# Editing a minibinder against an HTH TetR-type domain-containing protein

The binder covers a largely helical patch of an HTH TetR-type domain-containing protein, where a tyrosine and an alanine offer a packing surface among charged and polar side chains. The binder has 66 residues and initially meets this patch with the second and third of its helices. All structures and binding outcomes here come from calculation, not from experiment.

Target sequence: MPKATSQRQLSTADERRRTVLETAVSAFADRGYFGTRTTDVAQRAGISQAYVYRLFPDKEALFVAVVEHCFERVRESLGDGAAAAKGSSAQEVLDAMGNAYAELISDRDLLLLQLHAQCAAASEPAVREVVRSGYARLVEYVRGVSGAPEADVQRFFAVGMLCHLVTALGTHEVDAPWARTLSDGLRHY

Starting binder sequence: SLDEESRKELEELVALAKKAKPEDFEALFKRASKLVDRIENTPSASKELKEIAKKAIKIFLALADA

The predicted pose of the binder on its target:
């Protein structure tokens, strides 16, 4: 039984949806939720506006799906890190997850999208709900896989938020004491 | 009044699309899509107007399939 035939069918449909989502990540990273147009996503992806609307009936539905997509990519990255540190101490598992995440956000679109999602969540209930759901899953995942104490899990996410800030501000390029205070000791970004 | 102007323009585009020749349809759809973009990116646009915009797009999709 040729497995390739089944994979090709799913791959084609999944590939087009994934391409739209990845193009939308880049578009929303550039202009934020409020500044991005569905027609710009279609144009960047090289597909018709009708096709995008068939997948996502409005911008809110598109952005929610993009946010879900990004949380899953983060979870997968943290999972890869955890697997690499299997059998290690809780702190070593957290460190490995942090290193994998730092590698993921070397493409800054995913990092910037998370910042834009947090901003939109402040005023948009549907975005707030998907971001809450994403963090609920990530926190539970990190706790379960690492076995770390609650305070260490909280600190892991706090460092992640600081990494987002320093990357957005480019503080590693600023030769000043305040920038070093924020940046020193952080992982790759 | 901005909501009313946008709603009227959407309704006009839908009406035109229902009687459009095939060669004119894509241009109408593009015009409707740009108006929907503006509505979705306008903070003061009402929830009601955003629902009307979504319904208009659904009508355009149905006409495209016909």
């Amino acid at each position: 039984m040729p497995k390739a035939t089944s994979q090709r069918q799913l791959s084609t449909a999944d590939e087009r949806r994934r391409t739209v989502l990845e193009t939308a990540v880049s578009a929303f990273a550039d202009r934020g939720y409020f500044g991005t147009r569905t027609t710009d996503v279609a144009q960047r992806a090289g597909i018709s506006q009708a096709y995008v609307y068939r997948l996502f009936p409005d911008k809110e539905a598109l952005f929610v799906a993009v946010v879900e997509h990004c949380f899953e990519r983060v979870r997968e990255s943290l999972g890869d890190g955890a697997a690499a540190a299997k059998g290690s101490s809780a702190q070593e598992v957290l460190d490995a997850m942090g290193n994998a995440y730092a590698e993921l956000i070397s493409d800054r679109d995913l990092l910037l999208l998370q910042l834009h999602a947090q901003c939109a969540a402040a005023s948009e209930p549907a975005v707030r709900e998907v971001v809450r759901s994403g963090y609920a899953r990530l926190v539970e995942y990190v706790r379960g896989v690492s076995g770390a104490p609650e305070a260490d899990v909280q600190r892991f996410f706090a460092v992640g938020m600081l990494c987002h800030l320093v990357t957005a501000l480019g503080t590693h390029e600023v030769d000043a004491p305040w920038a070093r205070t924020l940046s020193d000791g952080l992982r790759h970004y | 009044s901005l909501d009313e102007e946008s709603r009227k323009e959407l309704e006009e585009l839908v009406a035109l699309a229902k009687k459009a020749k095939p060669e004119d349809f894509e241009a109408l759809f593009k015009r409707a899509s740009k108006l929907v973009d503006r509505i979705e990116n306008t903070p003061s646009a009402s929830k009601e107007l955003k629902e009307i915009a979504k319904k208009a797009i659904k009508i355009f999709l149905a006409l495209a399939d016909a």

At the start, binder Phe29, Ser33, Ile57 and Leu61 gather around target Tyr53. Binder Asp37, Glu40 and Asn41 supply hydrogen bonds, while binder Lys54 and Asp65 form salt bridges with target Asp58 and Arg54, respectively. Each variant is made from, and compared with, the best design so far, called the current lead.

## Ser44Gly/Ala53Lys

The double edit Ser44Gly/Ala53Lys is predicted to be beneficial. Neither original residue keeps a steady contact with the target. Now Gly44, in a binder loop, makes a backbone hydrogen bond to target Glu124, and Lys53 on helix 3 lies against target Asp58 in a salt bridge.

The pose also shifts: binder Phe29 and Ser33 leave target Tyr53, while binder Phe60 gains target Gln49 and Ala50. Glycine's backbone freedom and lysine's complementary charge may both help, but their contributions cannot be separated. This variant becomes the current lead.

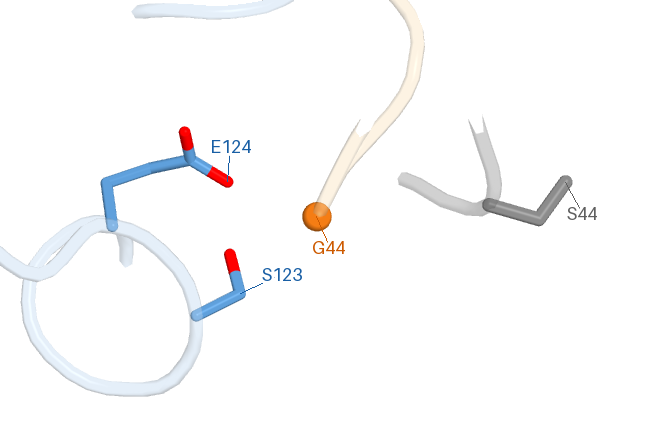
Ser44Gly near target Ser123 and Glu124, with the old binder laid onto the new pose, the old side chain gray, the new residue orange and target residues blue. In every panel, a dashed line is a polar contact in that particular model; the text follows the consensus of the predictions, so the two can differ.

## Val36Gln

Val36Gln is strongly disfavored by the calculation. Valine on helix 2 only grazes target Tyr53, whereas glutamine rests against it and adds a hydrogen bond. That bond may not repay the cost of confining a flexible polar side chain.

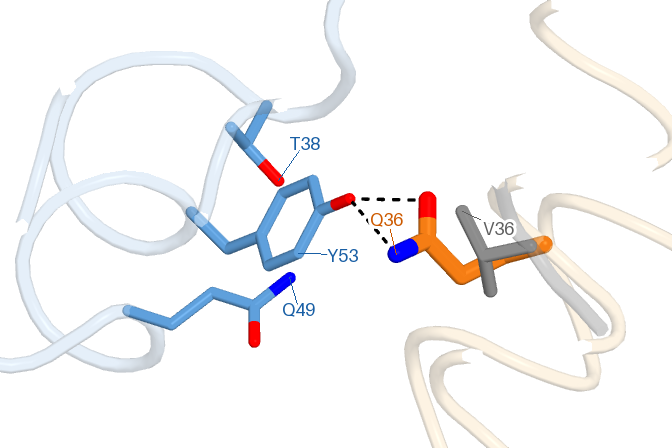
Val36Gln with target Thr38, Gln49 and Tyr53.

## Asn41Lys/Phe60Gln

Asn41Lys/Phe60Gln gives a large predicted loss, and the variant cannot be placed reliably on the target. In the lead, binder Asn41 hydrogen-bonds to target Lys59, and binder Phe60 covers target Gln49, Ala50 and Tyr53. A positive charge near Lys59, the removal of an aromatic ring, or both could be responsible.

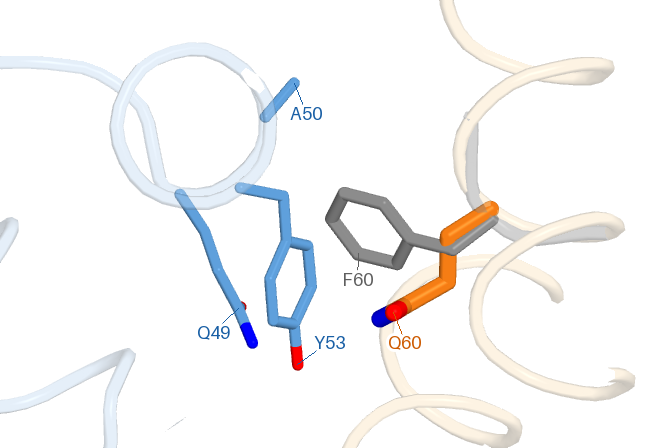
Phe60Gln, laid onto the earlier design's pose, with target Gln49, Ala50 and Tyr53.

## Asn41Ile

The Asn41Ile variant is predicted to bind far worse. No dependable pose emerges, so its contacts are unknown. Isoleucine cannot make asparagine's side-chain hydrogen bond to target Lys59, and its branching next to the backbone may fit poorly at this end of helix 2.

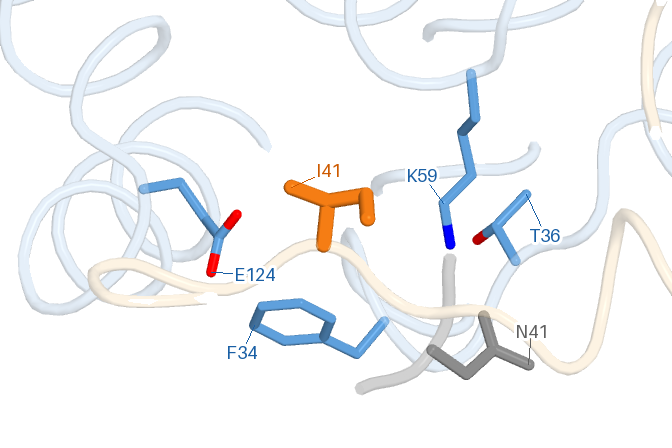
Asn41Ile, laid onto the earlier design's pose, with target Phe34, Thr36, Lys59 and Glu124.

## Asp3Glu

The calculation favors Asp3Glu, and the edit is carried forward. Neither residue at this helix 1 position has a lasting contact with the target, so the contacts do not explain the result. Glutamate's greater helix propensity is one possible reason.

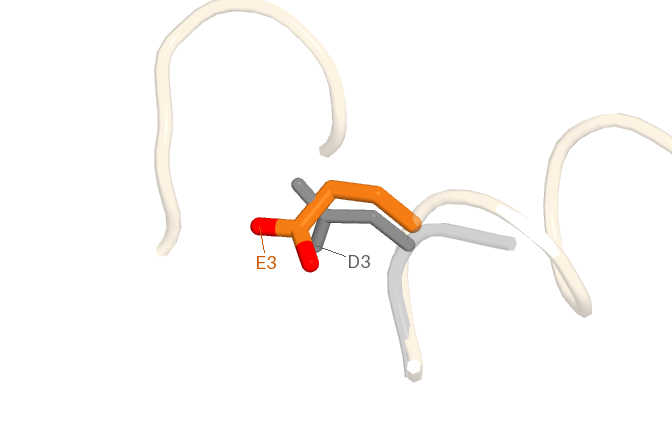
Asp3Glu, with no target residue close enough to be drawn.

## Pro43Asn

Pro43Asn is predicted to be strongly deleterious. The binder's loop proline sits against target Phe34. Asparagine keeps that contact and adds a hydrogen bond to target Ser123, which suggests that proline supplies something else, perhaps a backbone restraint that shapes the loop.

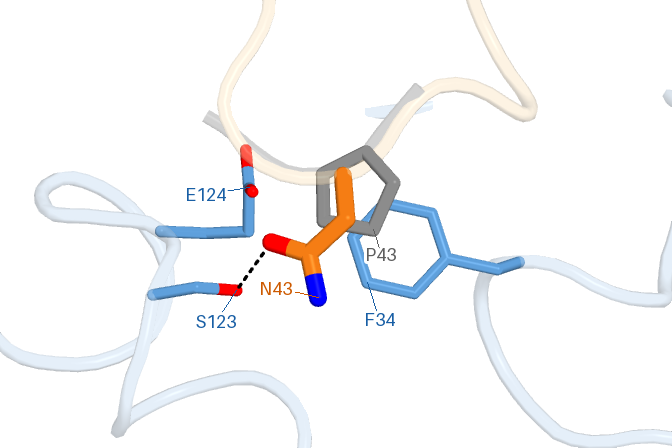
Pro43Asn with target Phe34, Ser123 and Glu124.

## Val36Ala

A large predicted loss follows from Val36Ala. Although valine only brushes target Tyr53, trimming it leaves the binder without a reliable pose. Since glutamine is also disfavored, valine's size and nonpolar shape may support the binder's own packing beside the interface.

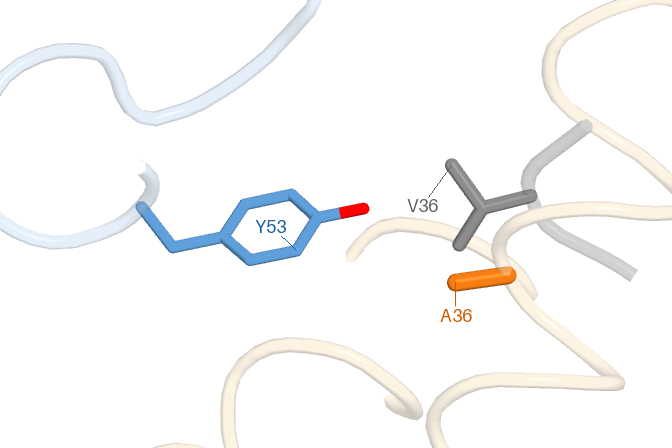
Val36Ala with target Tyr53.

## Gly44His/Leu61Ile

Gly44His/Leu61Ile is disfavored by the calculation. Histidine retains the loop's backbone hydrogen bond to target Glu124, leans on target Ser123 and hydrogen-bonds to that serine's backbone. On helix 3, isoleucine keeps leucine's contact with target Tyr53 but loses Ala50. Either the lost packing or the reduced freedom of the loop could outweigh the new contacts.

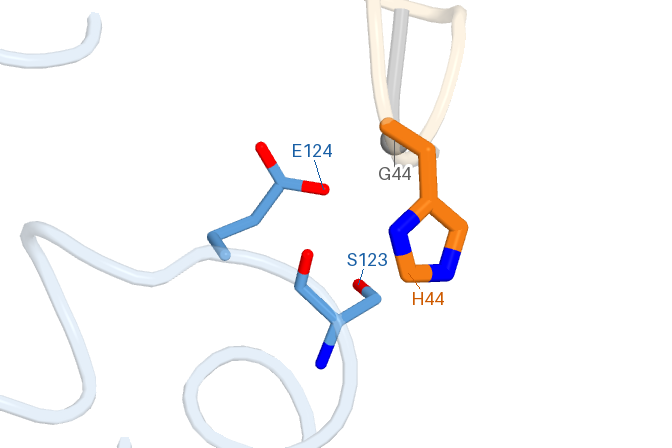
Gly44His with target Ser123 and Glu124.

## Pro43Arg

With Pro43Arg, the design is predicted to bind worse. Arginine preserves the contact with target Phe34 and reaches target Ser123 for both packing and a hydrogen bond. As with asparagine, extra contacts seem not to compensate for losing the proline ring.

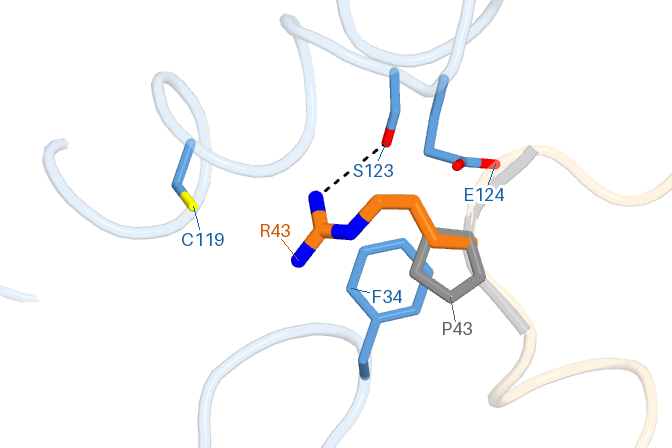
Pro43Arg with target Phe34, Cys119, Ser123 and Glu124.

## Asp37Gln/Glu40His

The calculation strongly disfavors Asp37Gln/Glu40His and finds no trustworthy pose. In the lead, binder Asp37 lies against target Arg37, and binder Glu40 lies along target Lys59 and hydrogen-bonds to its backbone. Although Glu40 is also near the like-charged target Asp58, removing both acids probably costs helix 2 its match to two basic residues. Neither edit can be blamed individually.

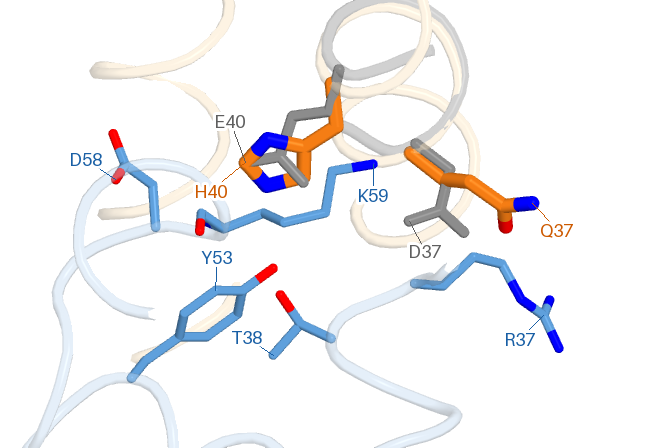
Asp37Gln/Glu40His, laid onto the earlier design's pose, with target Arg37, Thr38, Tyr53, Asp58 and Lys59.

## Ile57Val

Ile57Val brings a large predicted loss. Isoleucine on helix 3 spans target Tyr53 and Asp58, while valine, one carbon smaller, reaches only Tyr53. Binder Lys53 and Phe60 also lose packing against target Asp58 and Ala50, respectively. Despite new contacts from binder Glu40 and Asn41, the smaller side chain appears to loosen the fit of helix 3.

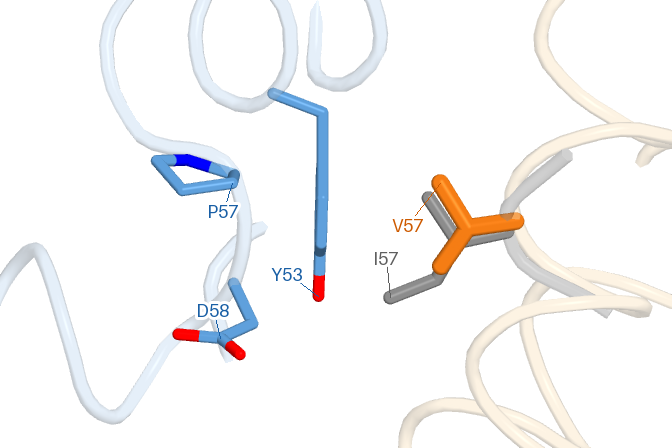
Ile57Val with target Tyr53, Pro57 and Asp58.

## Asn41Tyr

Asn41Tyr is predicted to be neutral and is not kept. In the current lead's model, binder Asn41 only skims target Phe34 and Lys59, and tyrosine makes just a glancing contact with Phe34. Tolerance of this large ring suggests that isoleucine's earlier penalty reflects shape more than bulk or a missing hydrogen bond.

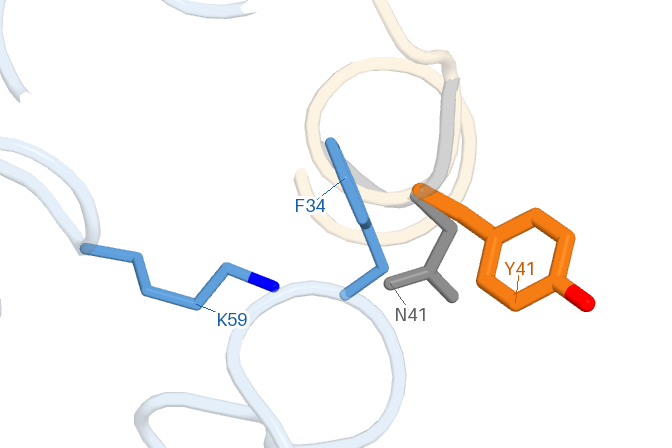
Asn41Tyr with target Phe34 and Lys59.

## Lys53Tyr/Asp65Gln

The pair Lys53Tyr/Asp65Gln is predicted to be highly deleterious. Helix 3 loses its salt bridges to target Asp58 and Arg54. The new tyrosine still rests on Asp58 and hydrogen-bonds to the backbone of target Lys59, but the glutamine scarcely reaches Arg54. Binder Glu40 also trades its bond to the Lys59 backbone for bonds to target Thr38. Charge pairing probably matters, though neither bridge is tested alone.

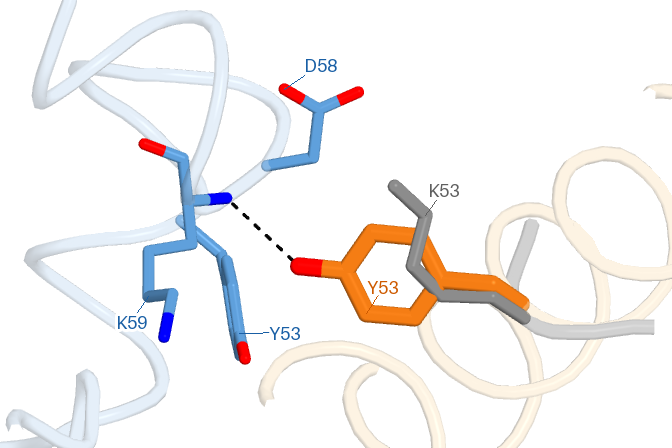
Binder edit Lys53Tyr with target Tyr53, Asp58 and Lys59.

## Glu26Pro

Glu26Pro leaves predicted binding essentially unchanged, so the current lead stands. Neither residue engages the target steadily. Proline often disrupts helices, but may be tolerated this early in helix 2.

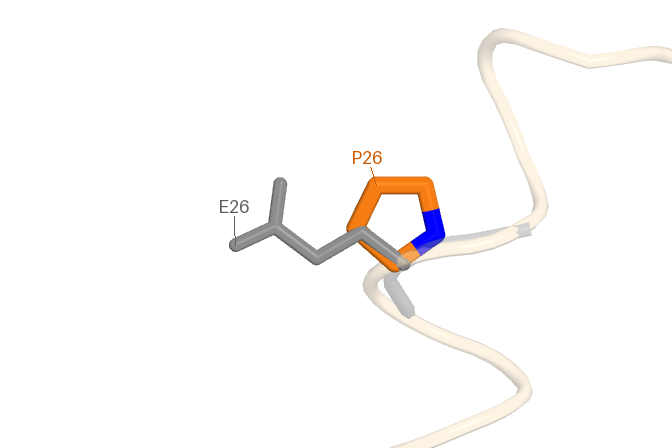
Glu26Pro, with no target residue close enough to be drawn.

## Asn41Ser

Asn41Ser yields a predicted gain and joins the current lead. Asparagine lightly touches target Phe34 and Lys59, and serine only grazes Phe34. However, neighboring binder Glu40 gains a hydrogen bond from its own backbone to Lys59. The smaller side chain may help indirectly, by giving the lysine room to approach.

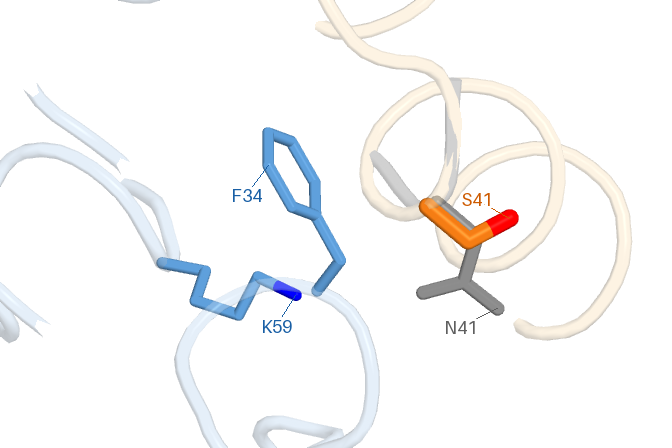
Asn41Ser with target Phe34 and Lys59.

## Pro43Leu

Pro43Leu is heavily disfavored by the calculation. Leucine contacts target Ser123 as well as proline's partner, Phe34. Polar, charged and now nonpolar replacements all fare worse, strengthening the inference that proline's rigidity matters in this loop.

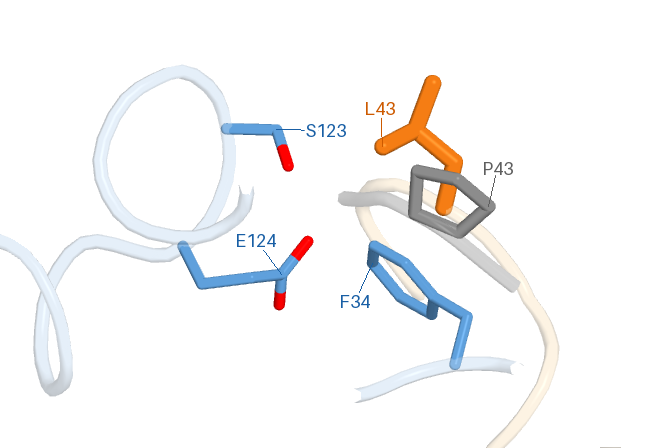
Pro43Leu with target Phe34, Ser123 and Glu124.

## Ile57Tyr

The Ile57Tyr variant is predicted to bind much worse, and its pose is uncertain. An aromatic ring may be too large for the space isoleucine fills against target Tyr53 and Asp58. Together with the valine result, this points to a narrow size preference.

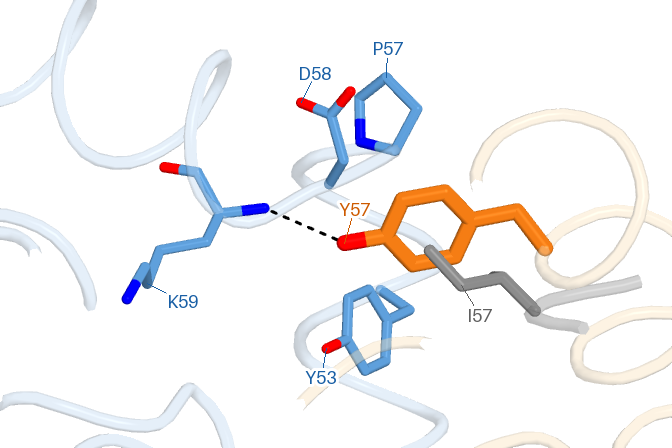
Ile57Tyr with target Tyr53, Pro57, Asp58 and Lys59.

## The resulting design and the target's preferences

The best design carries Asp3Glu/Asn41Ser/Ser44Gly/Ala53Lys. It is predicted to bind far better than the starting binder, and its interface is modelled with confidence.

Final binder sequence: SLEEESRKELEELVALAKKAKPEDFEALFKRASKLVDRIESTPGASKELKEIKKKAIKIFLALADA

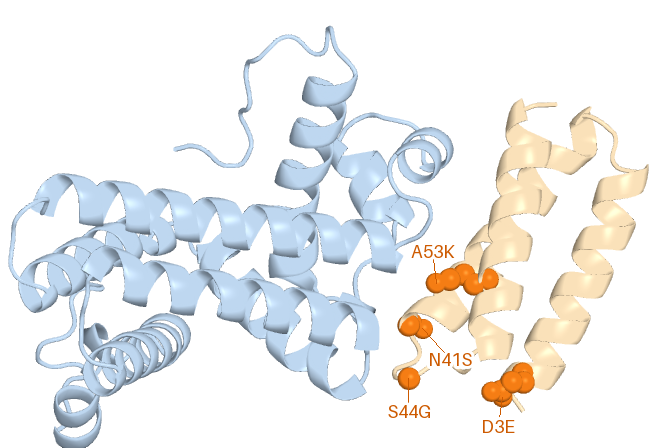
The final complex, with the target pale blue, the binder pale orange and side chains that differ from the start as orange spheres.

The predictions favor a nonpolar face on helix 3, where binder Ile57, Phe60 and Leu61 together cover target Tyr53 and Ala50. Complementary charges flank it, with binder Lys53 paired to target Asp58 and binder Asp65 to target Arg54. On helix 2, the favored design has valine at 36, acids at 37 and 40 facing target Arg37 and Lys59, and a small serine at 41, while binder Ser33 hydrogen-bonds to target Gln49. In the binder's loop, Pro43 meets target Phe34 and the Gly44 backbone bonds to target Glu124.

The predictions disfavor shrinking or enlarging binder Ile57, replacing Val36 or Pro43, placing isoleucine at 41, and neutralizing either the 37/40 or the 53/65 pair. They also caution against judging an edit by its added contacts, since every variant that gains a contact with target Ser123 is predicted to bind worse.